Fitting an antibody Fv to a bacterial DNA-binding protein

The site on this bacterial DNA-binding protein posed a mixed chemical problem. Tryptophan and tyrosine rings offered surfaces for packing, but they lay among charged side chains and loops whose backbone groups needed hydrogen-bond partners. A binder had to cover the rings without stripping water from polar groups and leaving them unpaired.

Target sequence: MNYPWLDEYCSQKPGAVKEFKVEWNATRYLIGGKMFALCGSDNTGRPIITLKLLPAEGDFFRSQYTDILPGYYMNKVHWNSVYLDGAVPDEVLRGLVDQSYDILLASLPKKVRQELL

Starting Fv: VH: QVQLVQSGAEVKKPGSSVKVSCKASGYTFSTSGISWVRQAPGQGLEYLGIIYIRNGNTNYNEKFKGRVTITADKSTSTAYMELSSLRSEDTAVYYCARNGEYTRKGTHALDVWGQGTMVTVSS VL: DVVMTQSPLSLPVTLGQPASISCRSSQSLLSEDINKMFYWFQQRPGQSPRRLIYEISNRDSGVPDRFSGSGSGTDFTLKISRVEAEDVGVYYCMQEHFFRVTFGQGTKLEIK

Structure prediction before any mutation:
């Protein structure tokens, strides 16, 4: 894989929980019970990470990178899949993970957020 | 253009196994998945499972787990489905179908189908 | 686990008239986070199935514009605006999410 740092980066986010979801044969990274990253495959077995972005950000990054497509098995308004055998630069992918994490963290009730951090 | 050609009809006895082949042409075989679907006479479609050619990983419908095996040979661009411990209710036409590469235009599941292979299980 | 239920199971239609086929899922296929893929297939007599519609409403190449798909949540519909003789066959809905695929029972369309 082109991103050997990715698992550790997602796992080290404050309050993050890593779990394998058997029903999807995929790994999820959760904050407060909400998924901010999904590592799995597309319908042909290519490795992807699927991340939640603001719609305008998703549109922008898909226009800049052929390896970023609308989320395959996730709601395509917010979720975007990045091919992990592709050429998206490390700093770009880190930023996308950060945005997804921040979106989900901000969506948590204040009490829950404070307890996790 | 893109084509999936299956092996010919088979007649089998209960308790035996059958192996159906599906030869792909007209595209890069290694970038696809190959699914298998069956249809008993006069009945609907039933999904059996998939092989992802890229890495050889498989997923099976739980109903058939333990009896179905799906494999592929990249050198011949051919996928195989083997069903063991055959019963009369396994009499069906067996289809292979392609899961094409995801693109902006979408070429999602089961976009190209083979011609089908009739498997008859009779005592 | 997702059960797809079609209605009607048999659909006699007068040539040139509209036809409508319903498919209902036991679980919502679309939510804020989830997108289970939804498809329609046509199987003419003696032929392999052919994909007509992917992602609910997108016609595959070569599919006539008299075919349209719609729906959301649990309720999905395939419409044929003017049935032609070549439309005789069985129509299946299908959902797909990761490696889990289920079909509806099929709707047999016949010219009466």
């Amino acid at each position: 894989m082109n991103y050997p740092w990715l698992d550790e980066y997602c796992s080290q986010k404050p309050g993050a929980v890593k779990e394998f979801k058997v029903e999807w044969n995929a790994t999820r990274y959760l904050i407060g019970g909400k998924m901010f990253a999904l590592c799995g495959s597309d319908n042909t077995g290519r490795p992807i990470i699927t991340l939640k972005l603001l719609p305008a950000e998703g549109d922008f990054f898909r226009s800049q990178y052929t390896d970023i497509l609308p989320g395959y098995y996730m709601n395509k308004v917010h979720w975007n899949s990045v091919y992990l055998d592709g050429a998206v630069p490390d700093e770009v992918l880190r930023g996308l993970v950060d945005q997804s994490y921040d979106i989900l963290l901000a969506s948590l009730p204040k009490k829950v957020r404070q307890e996790l951090l | 253009q893109v084509q999936l050609v299956q092996s010919g009809a088979e007649v089998k006895k209960p308790g035996s196994s059958v192996k159906v082949s599906c030869k792909a042409s007209g595209y890069t075989f290694s970038t696809s998945g190959i699914s298998w679907v069956r249809q008993a006479p006069g009945q609907g479609l039933e999904y059996l499972g998939i092989i992802y050619i890229r890495n050889g990983n498989t997923n099976y419908n739980e109903k058939f787990k333990g009896r179905v095996t799906i494999t592929a040979d990249k050198s011949t661009s051919t996928a195989y489905m083997e069903l063991s411990s055959l019963r009369s209710e396994d009499t069906a036409v067996y289809y292979c179908a392609r899961n094409g590469e995801y693109t902006r235009k979408g070429t999602h599941a089961l976009d190209v189908w083979g011609q089908g292979t009739m498997v008859t299980v009779s005592s | 686990d997702v059960v797809m239920t079609q209605s009607p199971l048999s659909l006699p239609v007068t040539l040139g008239q509209p036809a409508s086929i319903s498919c209902r899922s036991s679980q919502s296929l679309l939510s804020e986070d989830i997108n289970k893929m939804f498809y329609w297939f046509q199987q003419r007599p003696g032929q392999s199935p052919r994909r007509l519609i992917y992602e609910i409403s997108n016609r595959d190449s070569g599919v006539p514009d008299r075919f349209s798909g719609s729906g959301s949540g649990t309720d999905f519909t395939l419409k044929i605006s003017r049935v032609e003789a070549e439309d005789v066959g069985v129509y299946y809905c299908m959902q797909e999410h990761f490696f889990r695929v289920t079909f509806g029972q099929g709707t047999k369309l016949e010219i009466k």

No affinity measurements lie behind this account; the structures and the binding outcomes are all predictions. Residues are numbered sequentially along each chain, without an antibody numbering scheme. Each round was compared with the parent sequence, meaning the best design up to that point.

1. With valine in place of light Ile34, the predicted grip on the target neither tightened nor loosened appreciably. In CDR-L1, isoleucine had rested against target Trp24 and Met74. Valine, one carbon smaller, only grazed those residues and target Tyr73 and Asn75. The packing supplied by that extra carbon apparently mattered little, and the parent sequence kept isoleucine.

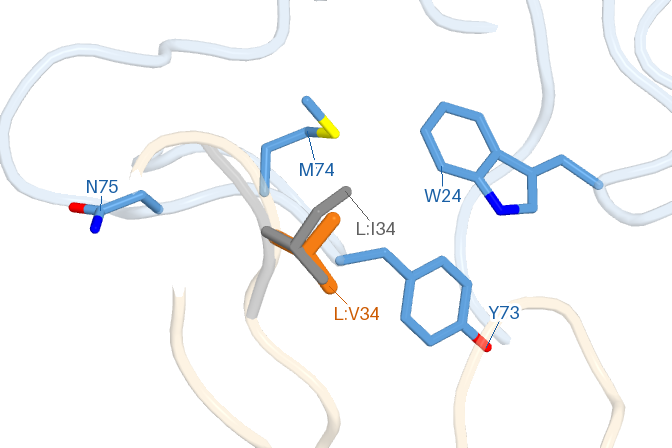
Valine (orange) in place of light Ile34 (gray), with target Trp24, Tyr73, Met74 and Asn75 in blue. In every panel, a dashed line is a polar contact in that particular model; some don't hold up in repeat predictions, and the text doesn't count them.

2. With phenylalanine in place of heavy Tyr52, predicted binding improved. The CDR-H2 tyrosine had lain against target Asn43, Thr44 and Gly45, and phenylalanine stayed against the last two. The tyrosine hydroxyl had made no hydrogen bond to the target, so removing it may have spared the cost of partly burying a polar group. The mutation was carried forward.

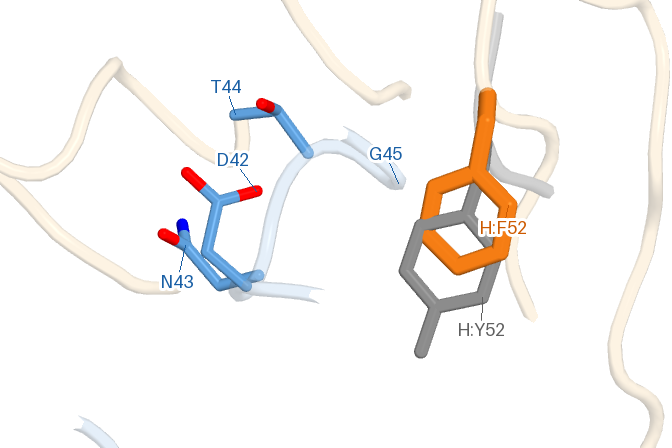
Phenylalanine in place of heavy Tyr52, with target Asp42, Asn43, Thr44 and Gly45.

3. A variant with serine in place of heavy Asn99 and aspartate in place of heavy Tyr102 seemed, in the model, to bind less strongly than the parent sequence. In CDR-H3, Asn99 had hydrogen-bonded to the backbone of target Asn43, while Tyr102 had covered target Leu69 and Tyr72 and bonded to the backbone of target Pro70. Serine merely brushed target Asn43, and aspartate hardly reached target Thr44. Neighbouring heavy-chain hydrogen bonds also rearranged. Both replacements gave up contacts, so neither could be blamed alone, and both were dropped.

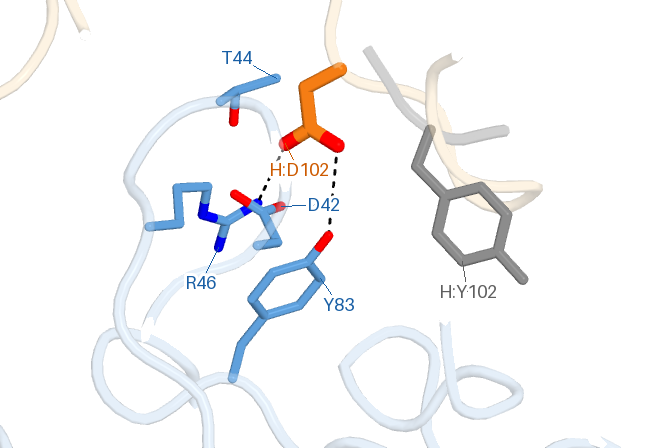
Aspartate in place of heavy Tyr102, with the old binder laid onto the new pose and target Asp42, Thr44, Arg46 and Tyr83 drawn.

4. The binder received phenylalanine in place of light Met37, and what followed was an impairment of predicted binding. Either side chain at this CDR-L1 position met target Tyr72 and Tyr73. Elsewhere, heavy Tyr102 gained contact with target Asp42, and light Glu32 lost its salt bridge to target Lys52. A rigid ring may have fitted beside the tyrosines less comfortably than flexible methionine, which was retained.

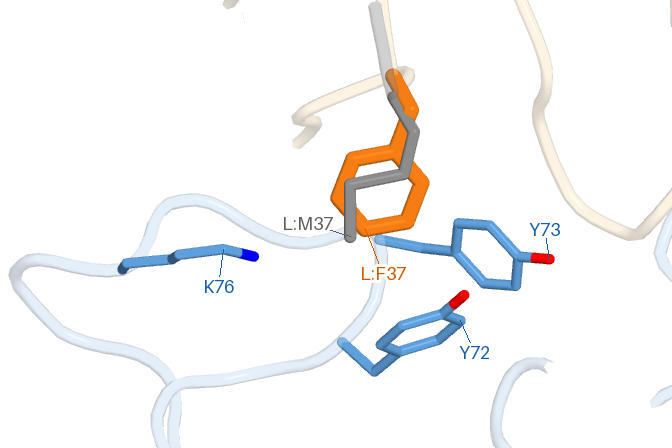
Phenylalanine in place of light Met37, with target Tyr72, Tyr73 and Lys76.

5. For leucine in place of light Phe98, computed affinity was severely compromised. This CDR-L3 phenylalanine had nestled against target Trp24 and Tyr73, with its own backbone hydrogen-bonded to that tyrosine. Leucine touched both rings but lost the bond. The flat aromatic side chain probably both fitted the rings better and held the backbone in position. Phenylalanine stayed.

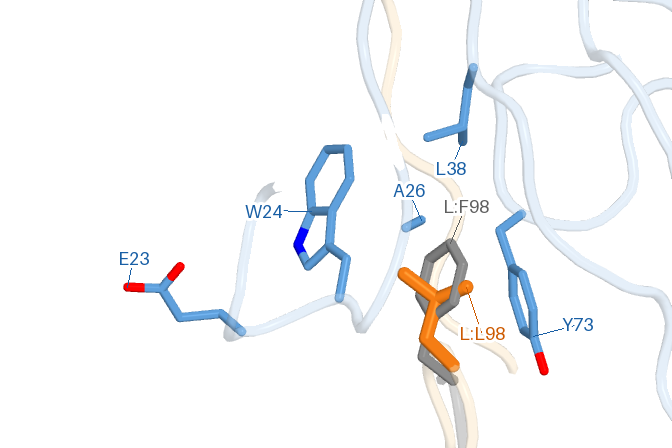
Leucine in place of light Phe98, with target Glu23, Trp24, Ala26, Leu38 and Tyr73.

6. The predicted change in binding for methionine in place of light Phe98 was a decrease. Like leucine, methionine kept contact with target Trp24 and Tyr73 and gave up the backbone hydrogen bond. Its flexibility may explain the smaller penalty, but hydrophobic character alone appeared insufficient here. The parent sequence was unchanged.

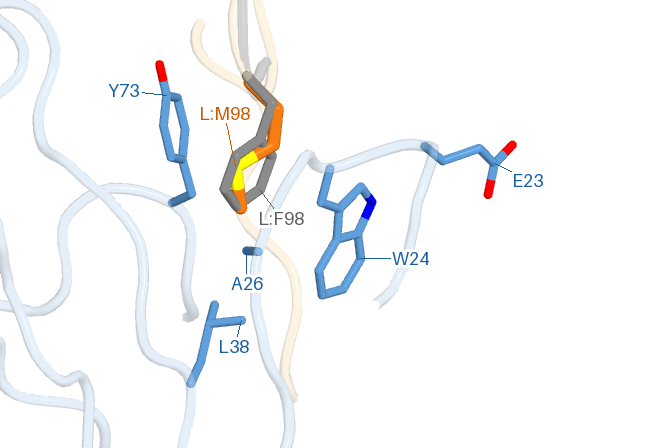
Methionine in place of light Phe98, with target Glu23, Trp24, Ala26, Leu38 and Tyr73.

7. With tyrosine in place of light Asn35, the modelled grip tightened. This CDR-L1 position kept its main-chain hydrogen bond with the backbone of target Tyr73 and its contact with target Met74, and the ring also reached target Lys76. That added contact need not have been the cause, since a short, polar amide may simply have been a poor neighbour for methionine. Tyrosine entered the parent sequence.

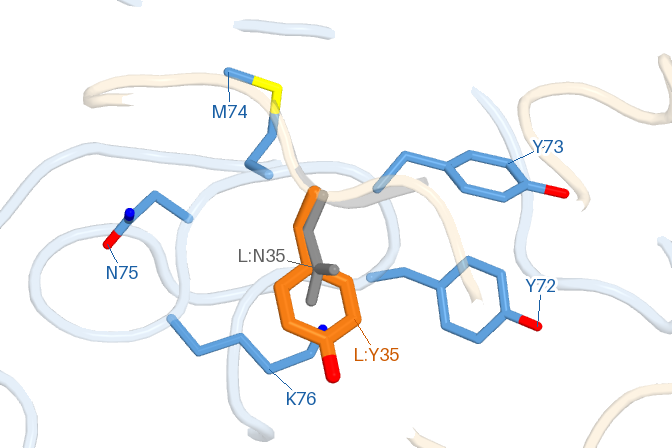
Tyrosine in place of light Asn35, with target Tyr72 through Lys76.

8. With leucine in place of heavy Arg54, predicted binding was impaired. The CDR-H2 arginine had touched target Arg46, bringing two positive charges close, but it had also hydrogen-bonded to the backbone and side chain of target Thr44. Leucine kept the packing and removed both the repulsion and those bonds. The backbone of heavy His108 also lost its bond to target Asn43. The polar losses seemingly outweighed any electrostatic relief, and arginine remained.

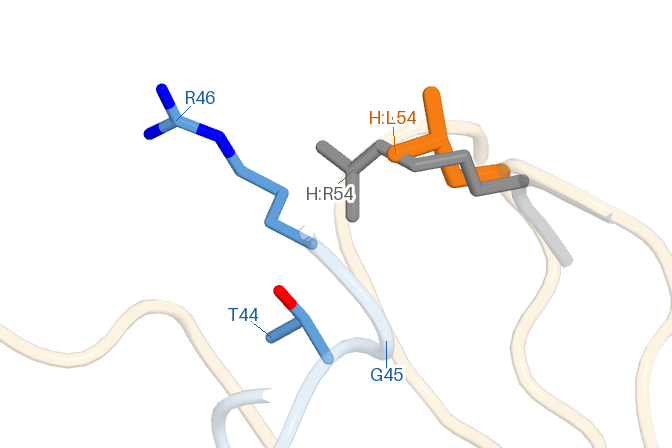
Leucine in place of heavy Arg54, with target Thr44, Gly45 and Arg46.

9. A variant with histidine in place of heavy Ser32 and aspartate in place of light Glu32 appeared, by prediction, to bind less strongly than the parent sequence. The CDR-H1 position only skimmed target Thr44 with either residue. In CDR-L1, the shorter acid lost the salt bridge to target Lys52, although its backbone bonded to target Asn75. Heavy His108 again lost its bond to target Asn43. Reduced reach of the acid was a plausible cause, but the mutations were not tested separately. Neither was kept.

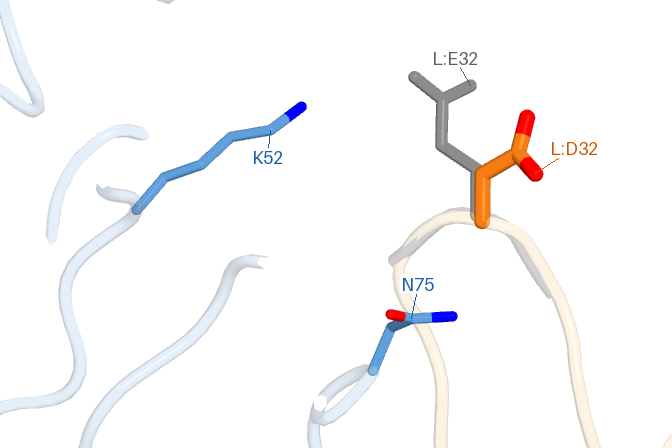
Aspartate in place of light Glu32, with target Lys52 and Asn75.

10. The binder took glutamate in place of light Tyr35, with essentially no net effect on predicted binding. Glutamate preserved the backbone pairing with target Tyr73 and the packing against target Met74 and Lys76, while a few contacts came and went elsewhere. It formed no salt bridge with the lysine. An aromatic ring thus seemed unnecessary here, though the parent sequence kept tyrosine.

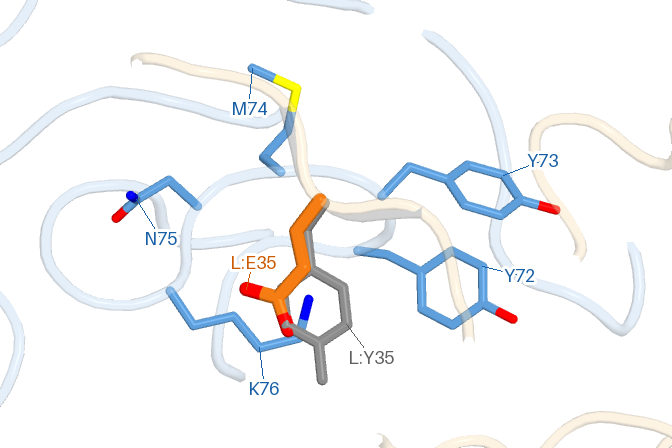
Glutamate in place of light Tyr35, with target Tyr72 through Lys76.

11. For tyrosine in place of heavy Phe52, expected affinity was compromised. Both rings lay along target Asn43, Thr44 and Gly45. With the hydroxyl restored, heavy His108 and light Phe99 lost their contacts with target Asn43, though the light chain gained some packing elsewhere. This reversal agreed with round 2 and supported a preference for a nonpolar ring. Phenylalanine was retained.

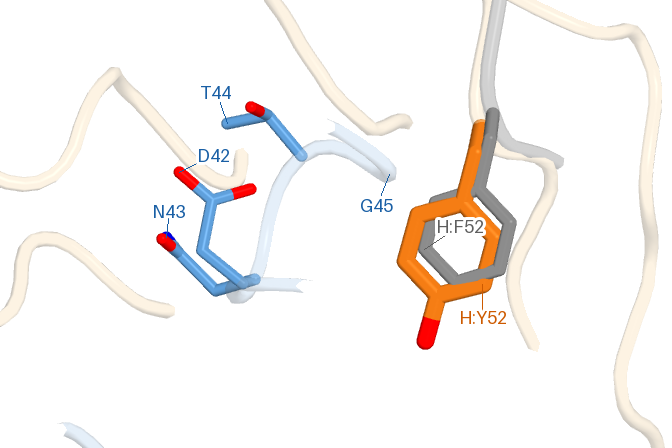
Tyrosine in place of heavy Phe52, with target Asp42, Asn43, Thr44 and Gly45.

12. The computed change in binding for phenylalanine in place of light Asp33 was a large decrease. The CDR-L1 aspartate had formed a salt bridge with target Lys52, paired backbones with target Asn75, and both touched and hydrogen-bonded to target Trp79. Phenylalanine offered only packing, against target Trp24, Met35, Met74 and Trp79. Light Glu32 took over the hydrogen bonds, and light Ile34 left target Trp24, suggesting that the loop had shifted. New hydrophobic contact apparently could not repay the disturbance of this polar network, and aspartate stayed.

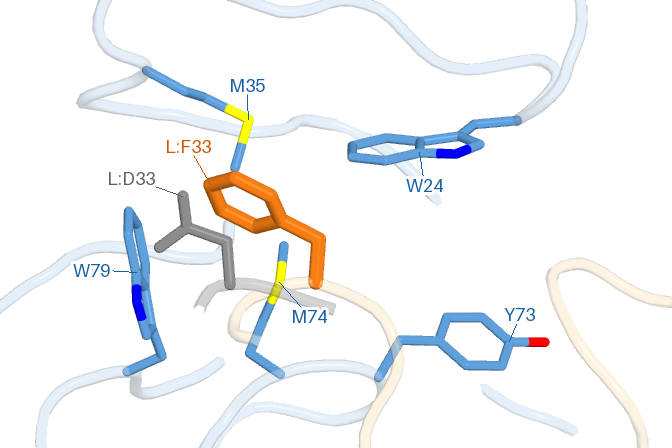
Phenylalanine in place of light Asp33, with the old binder laid onto the new pose and target Trp24, Met35, Tyr73, Met74 and Trp79 drawn.

13. With asparagine in place of heavy Phe52, the predicted grip loosened. The smaller side chain still met target Thr44 and Gly45 but no longer covered target Asn43. Together with the tyrosine results, this suggested that the position favored a broad nonpolar face, even opposite polar residues. The mutation was discarded.

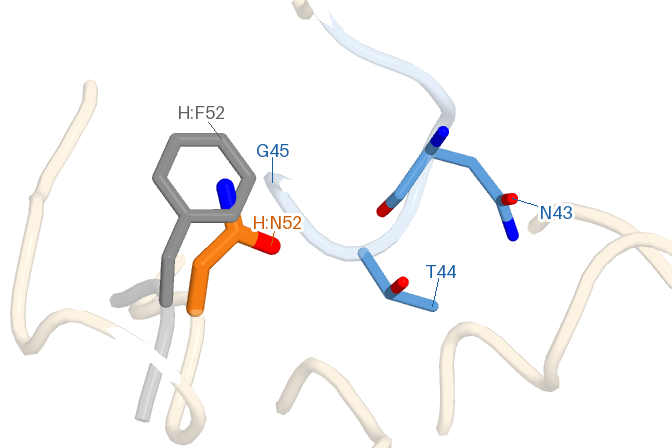
Asparagine in place of heavy Phe52, with target Asn43, Thr44 and Gly45.

14. With glycine in place of heavy Glu101 and phenylalanine in place of light His97, modelled binding improved. The CDR-H3 glutamate had scarcely touched target Asn43 and Thr44. Glycine bonded to target Asn43 through its backbone, while heavy Gly100 and His108 gave up their bonds to that residue. In CDR-L3, phenylalanine kept histidine's packing against target Trp24 and Tyr73 but lost its hydrogen bond to the tyrosine's backbone. Heavy Tyr102 gained a backbone bond to target Tyr83, and light Tyr35 and Met37 closed against target Tyr73. A more pliable loop, a less polar ring or both could have been responsible. The two mutations were carried forward together.

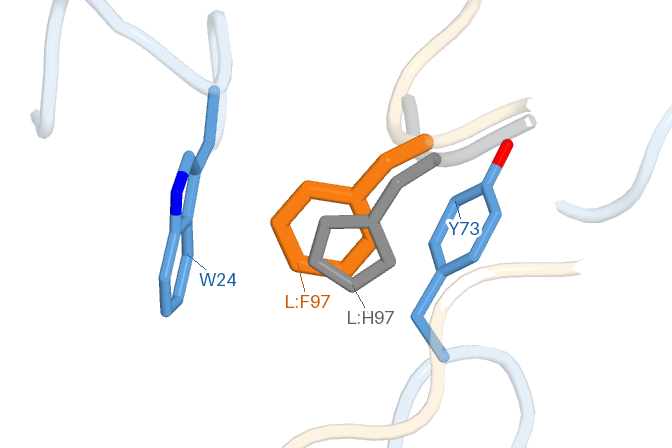
Phenylalanine in place of light His97, with target Trp24 and Tyr73.

15. The variant with leucine in place of light Tyr35 seemed, as computed, to bind about as strongly as the parent sequence. Leucine held the backbone pairing with target Tyr73 and the contact with target Met74, but gave up packing against target Tyr73 and Lys76. Reaching the lysine was therefore unlikely to explain round 7, and the contacts left asparagine's disadvantage unexplained. Tyrosine remained.

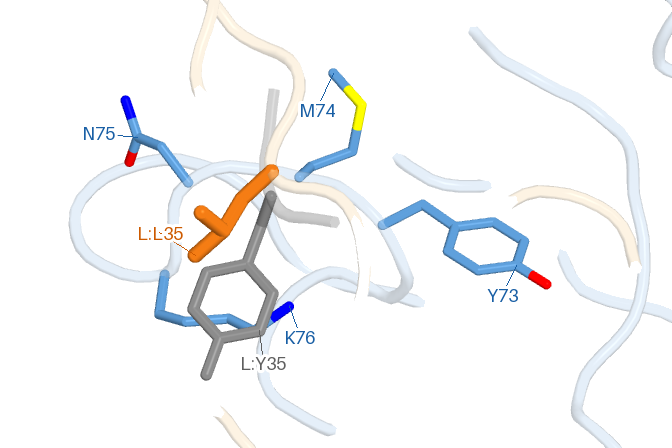
Leucine in place of light Tyr35, with target Tyr73, Met74, Asn75 and Lys76.

16. The binder was given serine in place of light Arg100, and little net effect on predicted binding followed. The CDR-L3 arginine had leaned on target Glu23 and bonded to its backbone, whereas serine made no lasting contact. Light Asp33 also lost its salt bridge to target Lys52. The contacts did not explain why these losses were tolerated, but the result suggested that round 12 had cost more than a salt bridge. The parent sequence kept arginine.

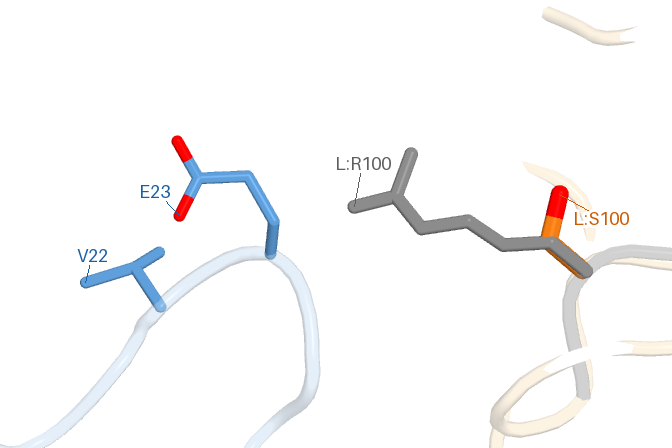
Serine in place of light Arg100, with target Val22 and Glu23.

The best design overall came from round 14 and was predicted to bind far better than the starting Fv, with a confidently modelled interface. It carried phenylalanine in place of heavy Tyr52, glycine in place of heavy Glu101, tyrosine in place of light Asn35 and phenylalanine in place of light His97.

Final Fv: VH: QVQLVQSGAEVKKPGSSVKVSCKASGYTFSTSGISWVRQAPGQGLEYLGIIFIRNGNTNYNEKFKGRVTITADKSTSTAYMELSSLRSEDTAVYYCARNGGYTRKGTHALDVWGQGTMVTVSS VL: DVVMTQSPLSLPVTLGQPASISCRSSQSLLSEDIYKMFYWFQQRPGQSPRRLIYEISNRDSGVPDRFSGSGSGTDFTLKISRVEAEDVGVYYCMQEFFFRVTFGQGTKLEIK

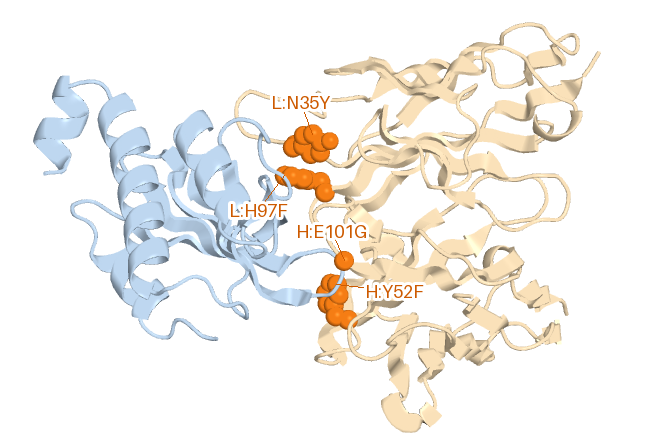
The whole final complex, with the target in pale blue, the binder in pale orange and the side chains that differ from the start as orange spheres.

Against target Trp24 and Tyr73, the predictions favored phenylalanine at light 98, with flexible methionine at light 37 beside target Tyr72 and Tyr73. Around target Lys52, Asn75 and Trp79, they favored the small acidic side chain of light Asp33. Along target Asn43 to Gly45, they favored a nonpolar ring at heavy 52 and a hydrogen-bonding arginine at heavy 54, despite the nearby positive charge. Light Phe97 and heavy Gly101 were supported only as a pair, as was keeping heavy Asn99 and Tyr102.

Light 35 accepted tyrosine, glutamate or leucine with its backbone pairing intact, and light 34 and 100 tolerated smaller residues. The choices to avoid, by these predictions, were nonaromatic replacements at light 98, a bulky ring at light 33 or 37, asparagine at light 35, polar groups at heavy 52 and leucine at heavy 54.